# Designing a minibinder against a winged helix-turn-helix regulator

A phenylalanine in a surface loop, set between a proline and a glycine, is the most distinctive residue of this site. It belongs to a bacterial winged helix-turn-helix transcriptional regulator, possibly shown here as a single domain. All structures are computer models, and the binding effects are predictions drawn from those models, not measurements.

Target sequence: MKVKLLELTENNNHPFGNVLGREVFKRLQNVVDSNPGCKSFEISLEGIVATDSSFPRESVIALAKQLCGEKYFFITDVSSTDLIDNWDYAAIAKQQSMIVVLAGGVRVIGPEAKSSTKALLDVVLGRNGVSTANVAKSLNISVQNASTRLKKLSSEGVIMRSEVSSPTGGIEFIYSGPNISA

Starting minibinder, 64 residues: SKKEELKELIEEFVKTFLKARSNGEKVSESRIKNWIKQVFKAEGLSSFSDEVFEIVMERLKAAQ

Here is the predicted structure of the unmutated complex.
């Protein structure tokens, strides 16, 4: 679902500091708790012109950290690179990776990722949901290697894992990135 | 008008920093200056950031 951060700040378009951050954390948590069937949350920064690093650290990033592995969060509608840099500082400080969706692609903020992680991300983000087998084939790697790497990224909150019924019976994991409402 | 927009931003900064102070958040002079610069850059008002910083600092000192 799409959540407009500007609404949670009560139309403050340059939210600042850890006190407001913790207030927005509670409001965002209430949105999540009111939508228990939703697993994926698009946090739109539409109308936000600036933040410091303390505000997102104590709000969006903190909740993403708390719910990592249960709920998936990603950032959209970012107006400037200065804003992204502050959110990167916040994500590093919280040790929580997150995807920021940009016009020309995505940026992963937070702790540094390896280059081999980028190729994996490109496969996952290039489709609306992929199986472990699809990723292994696309990267020309073993299914075991793909499984280990996908499990790690989903546990870190960079990608989302879902369970679906397999065509042959049983359960398989499907991995996905941001699903932007268009 | 720009004068009204600057006045509103000054009042908002003072309110923001007083609230942070009253809740025990450390808001140093350099943090205030950098924040005003960032907001004013985003609003296309960079030439006014130093003047507004001085006004905000005077208001915060007067409220001690």
């Amino acid at each position: 679902m799409k959540v407009k951060l500007l609404e949670l700040t009560e139309n403050n378009n340059h939210p600042f500091g850890n006190v407001l951050g913790r207030e927005v954390f509670k409001r965002l948590q209430n949105v999540v708790d009111s939508n228990p069937g939703c697993k994926s949350f698009e946090i739109s920064l539409e109308g936000i012109v600036a933040t410091d690093s303390s505000f997102p650290r104590e709000s969006v990033i903190a909740l993403a950290k708390q719910l990592c592995g249960e709920k998936y969060f990603f950032i959209t509608d970012v107006s400037s690179t200065d804003l992204i840099d502050n959110w990167d500082y916040a994500a590093i400080a919280k040790q929580q990776s997150m995807i920021v969706v940009l016009a020309g692609g995505v940026r992963v903020i937070g702790p540094e990722a390896k280059s081999s992680t980028k190729a994996l991300l490109d496969v996952v983000l290039g489709r609306n949901g992929v199986s472990t087998a699809n990723v292994a084939k696309s990267l020309n790697i073993s299914v075991q290697n793909a499984s280990t790497r996908l499990k790690k990224l989903s546990s870190e909150g960079v990608i989302m894992r879902s369970e679906v019924s397999s065509p042959t019976g049983g359960i398989e994991f499907i991995y996905s990135g941001p699903n932007i409402s268009a | 008008s720009k004068k009204e927009e600057l006045k509103e931003l000054i009042e908002e900064f003072v309110k923001t920093f007083l609230k942070a102070r009253s809740n025990g958040e450390k808001v140093s002079e350099s943090r205030i200056k950098n924040w005003i610069k960032q907001v004013f850059k985003a609003e296309g008002l960079s030439s006014f950031s130093d003047e507004v910083f001085e006004i905000v600092m005077e208001r915060l000192k007067a409220a001690q």

That phenylalanine is target F16. In the starting model it meets binder T16 and F17 from helix 1, and R31 and W35 from helix 2. Nearby, target H14 contacts binder E12, W35 and V39, while the target's G17, N18 and V19 face binder N23 and E25. Helix 2 also runs along a second target loop, V49 to D52, and reaches target D82 and N86.

Every swap is in the binder. Each design is made from, and compared with, the working design, meaning the best one so far.

## Around target H14 and the adjoining loop

T16->M/V39->Q is predicted to destabilize the complex severely. Binder T16 rests against target F16, and V39, in helix 2, against target H14. The variant cannot be placed with confidence, so its contacts are unknown. Both new side chains are longer and may crowd the loop, but their effects cannot be separated.

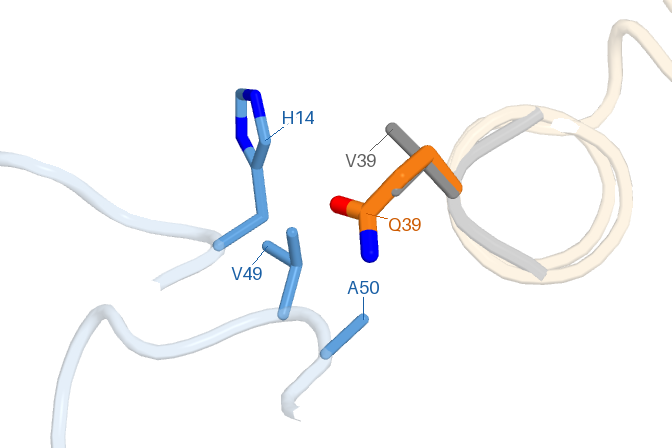
V39->Q laid onto the earlier design's pose near target H14, V49 and A50, with the old side chain gray, the new one orange and target residues blue. Dashes in these pictures mark polar contacts in a single prediction; some don't hold up in repeat predictions, and the text doesn't count them.

With E12->K/E25->D, the modelled interface deteriorates sharply. Binder E12 in helix 1 hydrogen-bonds to target H14, while E25, in the binder's loop, lies against target G17 and N18 and bonds to the N18 backbone. No reliable binding mode emerges. Lysine cannot accept a hydrogen bond as glutamate does, and aspartate has less reach, so either swap could be responsible.

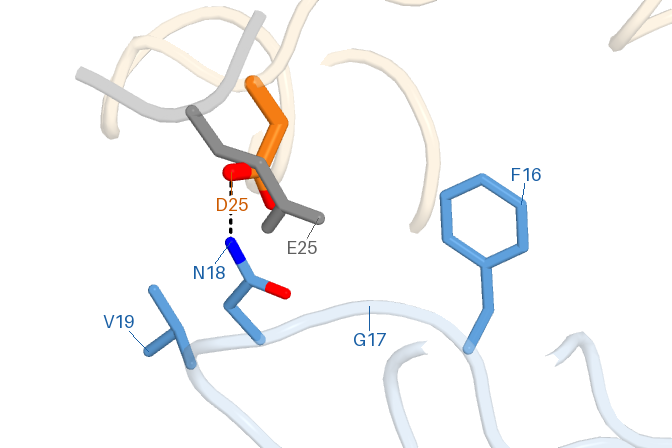
E25->D beside target F16, G17, N18 and V19.

E4->A gives a better predicted binder. Position 4, early in helix 1, has no lasting contact with the target as either residue, so the contacts do not explain the gain. The swap enters the working design.

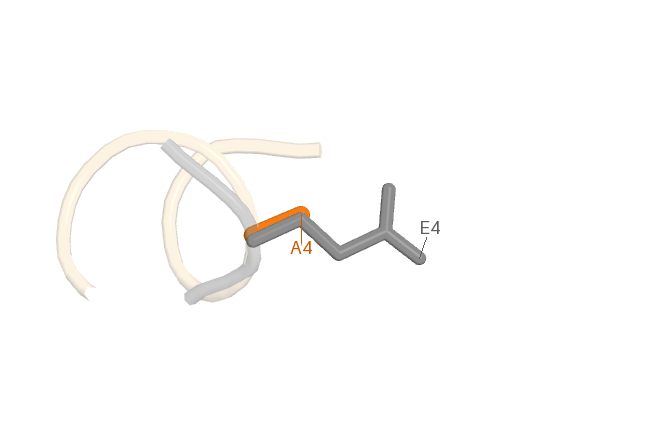
E4->A, with no target residue close enough to be drawn.

## Target D52, E23 and the surfaces beside them

R31->I is predicted to be highly damaging. The helix 2 arginine lies against target F16, forms a salt bridge with D52 and hydrogen-bonds to S54. Isoleucine is short, branched and nonpolar, and could supply neither polar interaction. That probably explains why the variant finds no dependable position on the target.

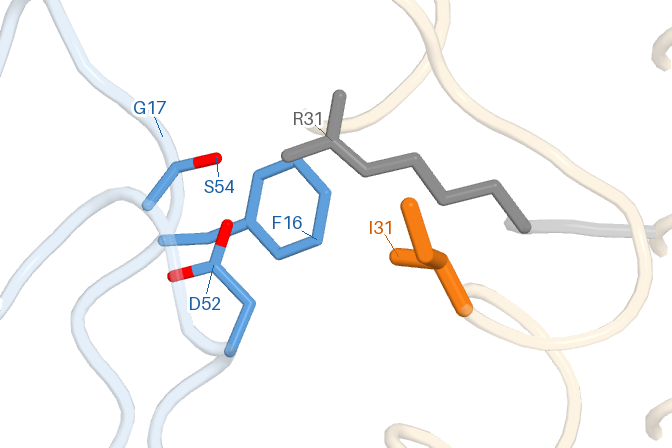
R31->I beside target F16, G17, D52 and S54.

For K19->Y/E25->K, the predicted effect is strongly negative. In the working design, binder K19 in helix 1 forms a salt bridge with target E23. Binder E25 holds target G17 and N18, although it sits near the like charge of D52. Reversing that charge might ease repulsion, but the pair of swaps gives up both a salt bridge and a hydrogen-bond acceptor. The resulting model is too uncertain to show which matters more.

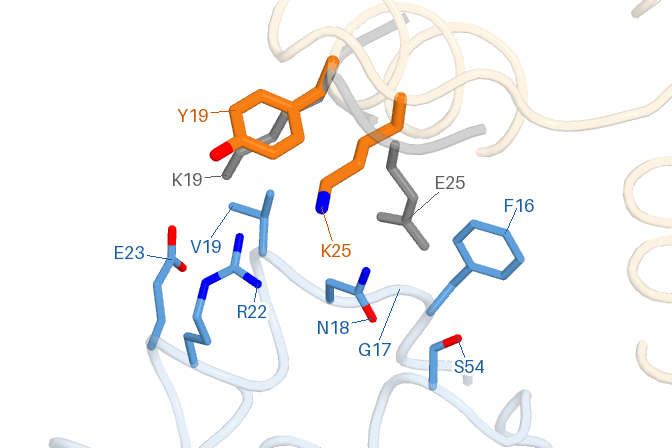
K19->Y/E25->K laid onto the earlier design's pose near target F16 to V19, R22, E23 and S54.

K19->E makes a much poorer predicted binder. It replaces the lysine paired with target E23 by a second negative charge, and no trustworthy complex results. Repulsion is a plausible cause, since this swap does more than remove the salt bridge.

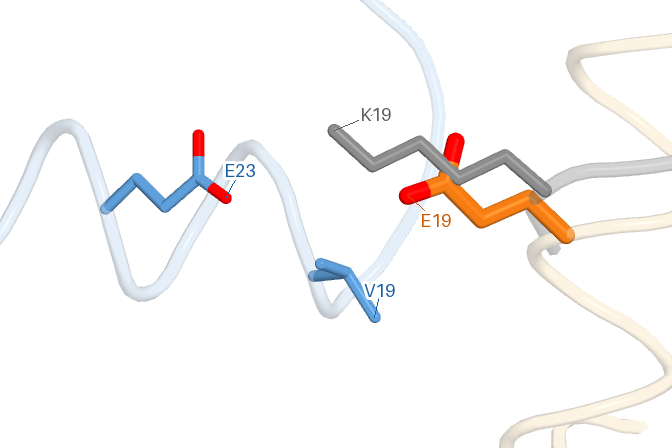
K19->E beside target V19 and E23.

## Between the target's two loops and along N18 and V19

E12->D/W35->F is predicted to stabilize the complex. Binder D12 keeps the hydrogen bond to target H14. In helix 2, F35 touches the same target residues as the tryptophan does: H14, F16, A50, T51 and D52. Each swap keeps its chemical character in a smaller side chain, which may fit more easily, but the unchanged contacts do not reveal the source of the gain. Both are carried forward.

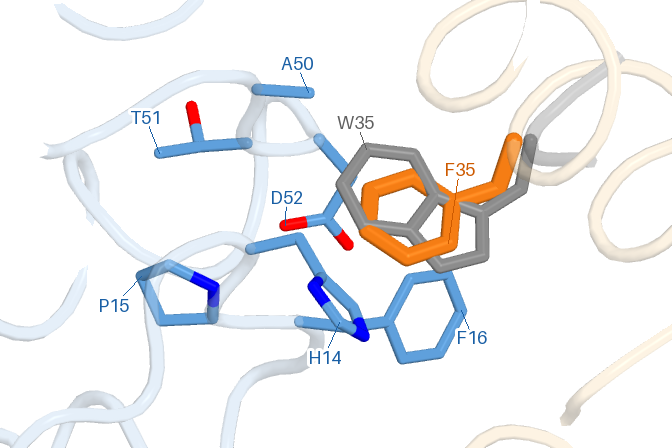
W35->F among target H14, P15, F16, A50, T51 and D52.

With A20->E/E43->K, the modelled interface improves greatly. Binder A20 in helix 1 makes no persistent contact, whereas E20 lies along target F16, G17 and V19 and hydrogen-bonds to the backbone of N18 and V19. A carboxylate is well suited to exposed backbone NH groups. Binder position 43, in helix 2, only grazes target N13 and V49 with either charge.

The neighbours adjust too. Binder K19 gains contact with target V19. Binder E25 leaves target G17, the N18 backbone and the vicinity of D52, and instead makes a different hydrogen bond to N18 and a salt bridge with R22. The contacts point toward E20 as the main contributor, though this design does not isolate it. Both swaps join the working design.

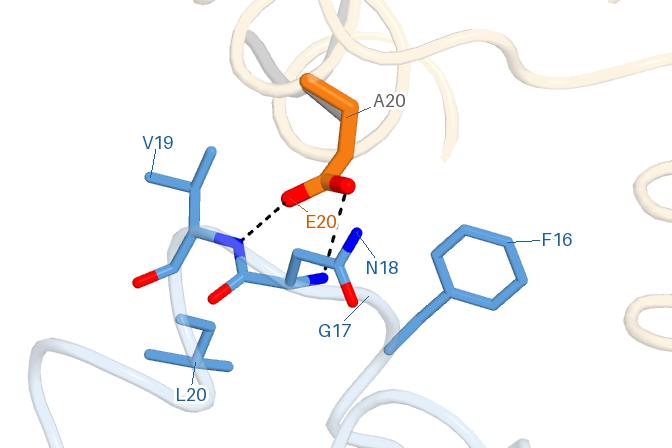
A20->E beside target F16, G17, N18, V19 and L20.

K19->L/K43->Y is predicted to be tolerated, with no clear change. Binder L19 keeps the contact with target V19 but loses the salt bridge to E23. Binder Y43 hydrogen-bonds to target N13 and settles against V49. Either the gain offsets the loss or neither counts for much. The salt bridge thus looks dispensable in this setting, which fits repulsion as the trouble with glutamate at 19. The working design keeps both lysines.

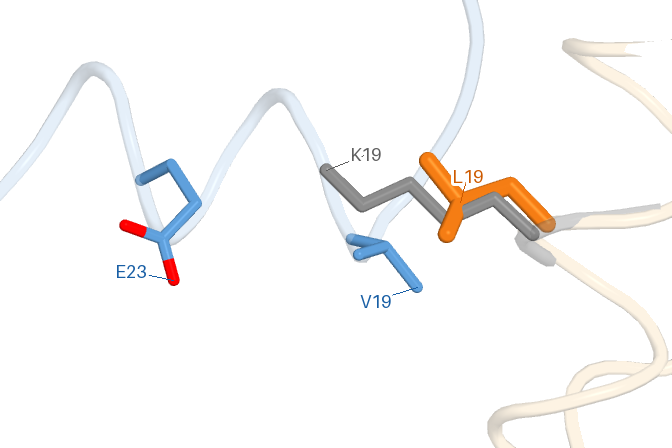
K19->L beside target V19 and E23.

## The edge at target L83 and the backbone of N18 and V19

T16->A/Q38->M is predicted to be advantageous. Binder A16 gives up the threonine's contact with target F16. In helix 2, Q38 touches target A50 and hydrogen-bonds to N86 and the T51 backbone. M38 trades those bonds for packing against A50, D82 and L83, so a flexible nonpolar chain may suit this edge.

Elsewhere, the hydrogen bond from binder D12 to target H14, which comes and goes between models, returns. Binder F13 loses contact with target H14, and binder R31 with target F16. Neither swap can take sole credit, and both are kept.

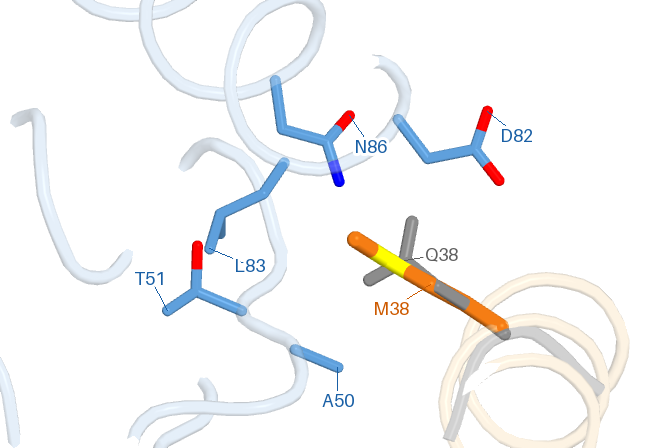
Q38->M beside target A50, T51, D82, L83 and N86.

E20->Q/M38->Y is predicted to destabilize the complex substantially. Binder E20 spans target F16 to V19 with its backbone hydrogen bonds, and M38 lies against target A50, D82 and L83. The variant has no convincing placement. Glutamine keeps the length but loses the charge and one acceptor oxygen, while tyrosine is bulkier and stiffer than methionine. Either could disrupt the fit.

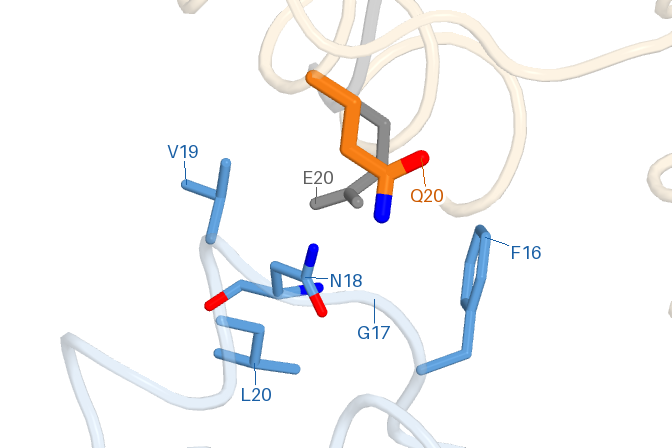
E20->Q beside target F16, G17, N18, V19 and L20.

The predicted effect of E20->Y is also strongly negative. The tyrosine still touches target F16, G17 and N18, but loses V19 and both backbone hydrogen bonds. Binder D12 also loses its bond to target H14, and binder E25 its packing against N18. This single swap suggests that covering the loop is not enough, and that the carboxylate's hydrogen bonds are what make position 20 valuable.

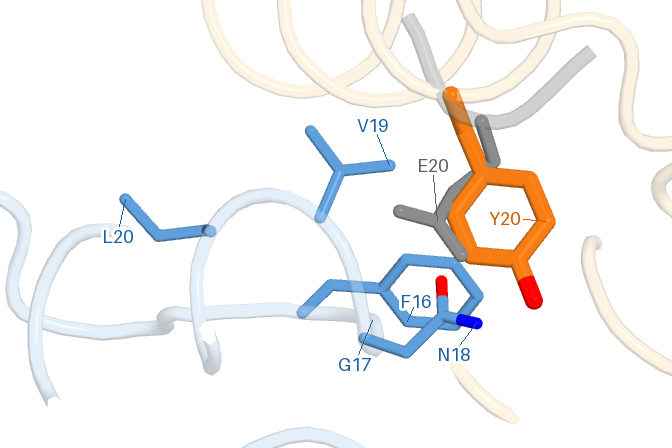
E20->Y beside target F16, G17, N18, V19 and L20.

## Across target H14 and D52

D12->I/R31->Q yields a far poorer predicted binder. Binder I12 still touches target H14 but cannot hydrogen-bond to it. Q31 makes no stable contact, so the arginine's links to target D52 and S54 disappear, and binder A42 also parts from target V49. The swaps are not separated, but together with the isoleucine result at 31, this suggests that position needs both reach and positive charge.

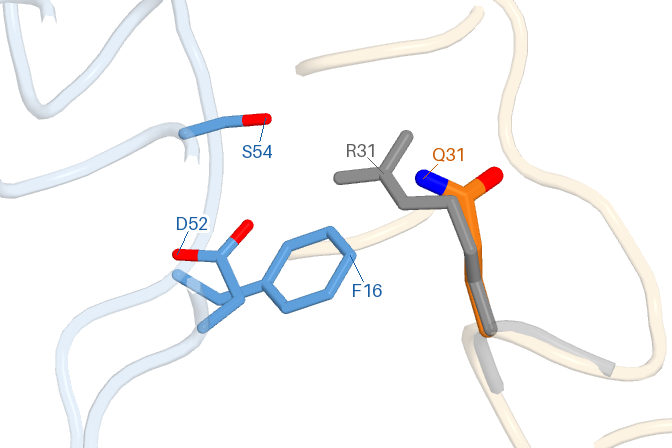
R31->Q beside target F16, D52 and S54.

F35->K/V39->D is predicted to be very damaging. Binder F35 sits between the two target loops, and V39 lies against target H14. The variant gives no credible binding geometry. Both swaps put charges where nonpolar side chains pack, and the cost of shielding those charges from water is a likely cause.

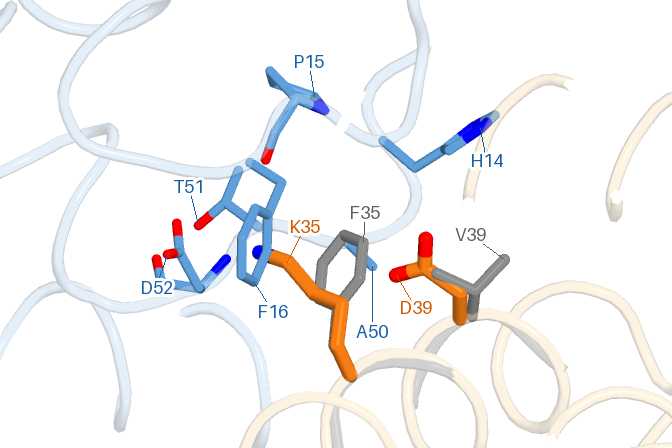
F35->K/V39->D laid onto the earlier design's pose near target H14, P15, F16, A50, T51 and D52.

With D12->P/K43->S, the modelled interface deteriorates, though less steeply. Binder P12 only brushes target H14 and loses the hydrogen bond, while S43 gives up the lysine's marginal contacts with target N13 and V49. Binder F13 regains contact with H14. The lost bond, or proline's tendency to distort a helix, may explain the decline, but a contribution from S43 cannot be excluded.

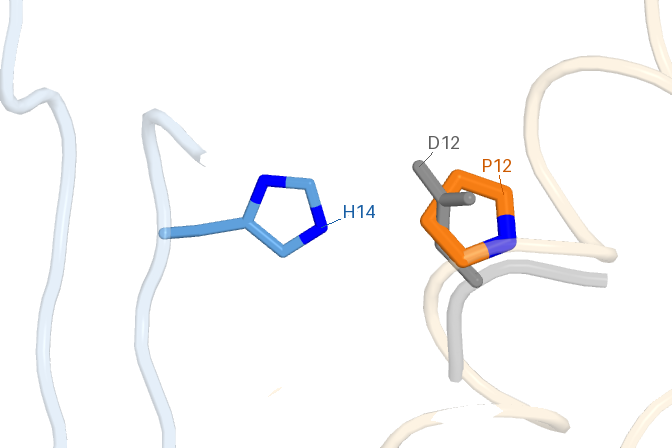
D12->P beside target H14.

## What this target wants from a binder

The best design overall carries E4->A/E12->D/T16->A/A20->E/W35->F/Q38->M/E43->K. It is a far better predicted binder than the start, and its interface is modelled with confidence.

Final sequence: SKKAELKELIEDFVKAFLKERSNGEKVSESRIKNFIKMVFKAKGLSSFSDEVFEIVMERLKAAQ

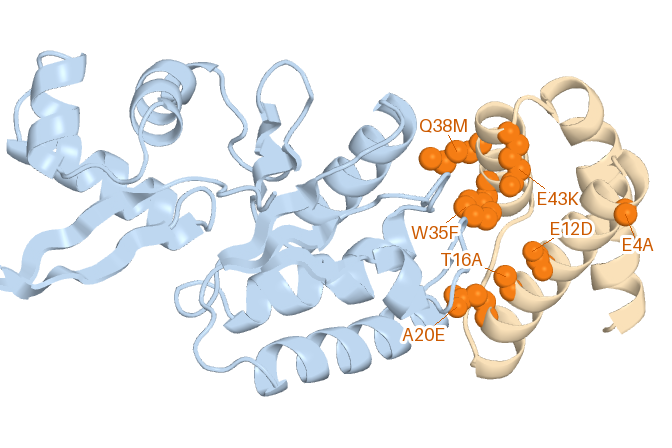
The whole final complex, with the target pale blue, the binder pale orange and the side chains that differ from the start as orange spheres.

The predictions favor two polar anchors, each supported by a single-swap design. Glutamate at binder position 20 accepts hydrogen bonds from the backbone of target N18 and V19, and arginine at 31 reaches target D52 and S54. Between the target's loops they favor an aromatic residue at binder position 35, with phenylalanine in the best design, and a compact nonpolar one such as valine at 39. Binder F17 and V27 also pack against target F16, but were never varied.

Around that core, the favored binder has a carboxylate at 12 for target H14, glutamate at 25 for target N18 and R22, and methionine at 38 toward target A50 and L83, alongside a small residue at 16. These preferences come from paired swaps and are less certain. Positions 19 and 43 look more adaptable, accepting leucine and tyrosine together.

The models argue against a negative charge facing target E23, and against trading either anchor for an uncharged side chain. More tentatively, they disfavor charges at binder positions 35 and 39, a bulky ring at 38, and any residue at 12 that cannot accept a hydrogen bond from target H14.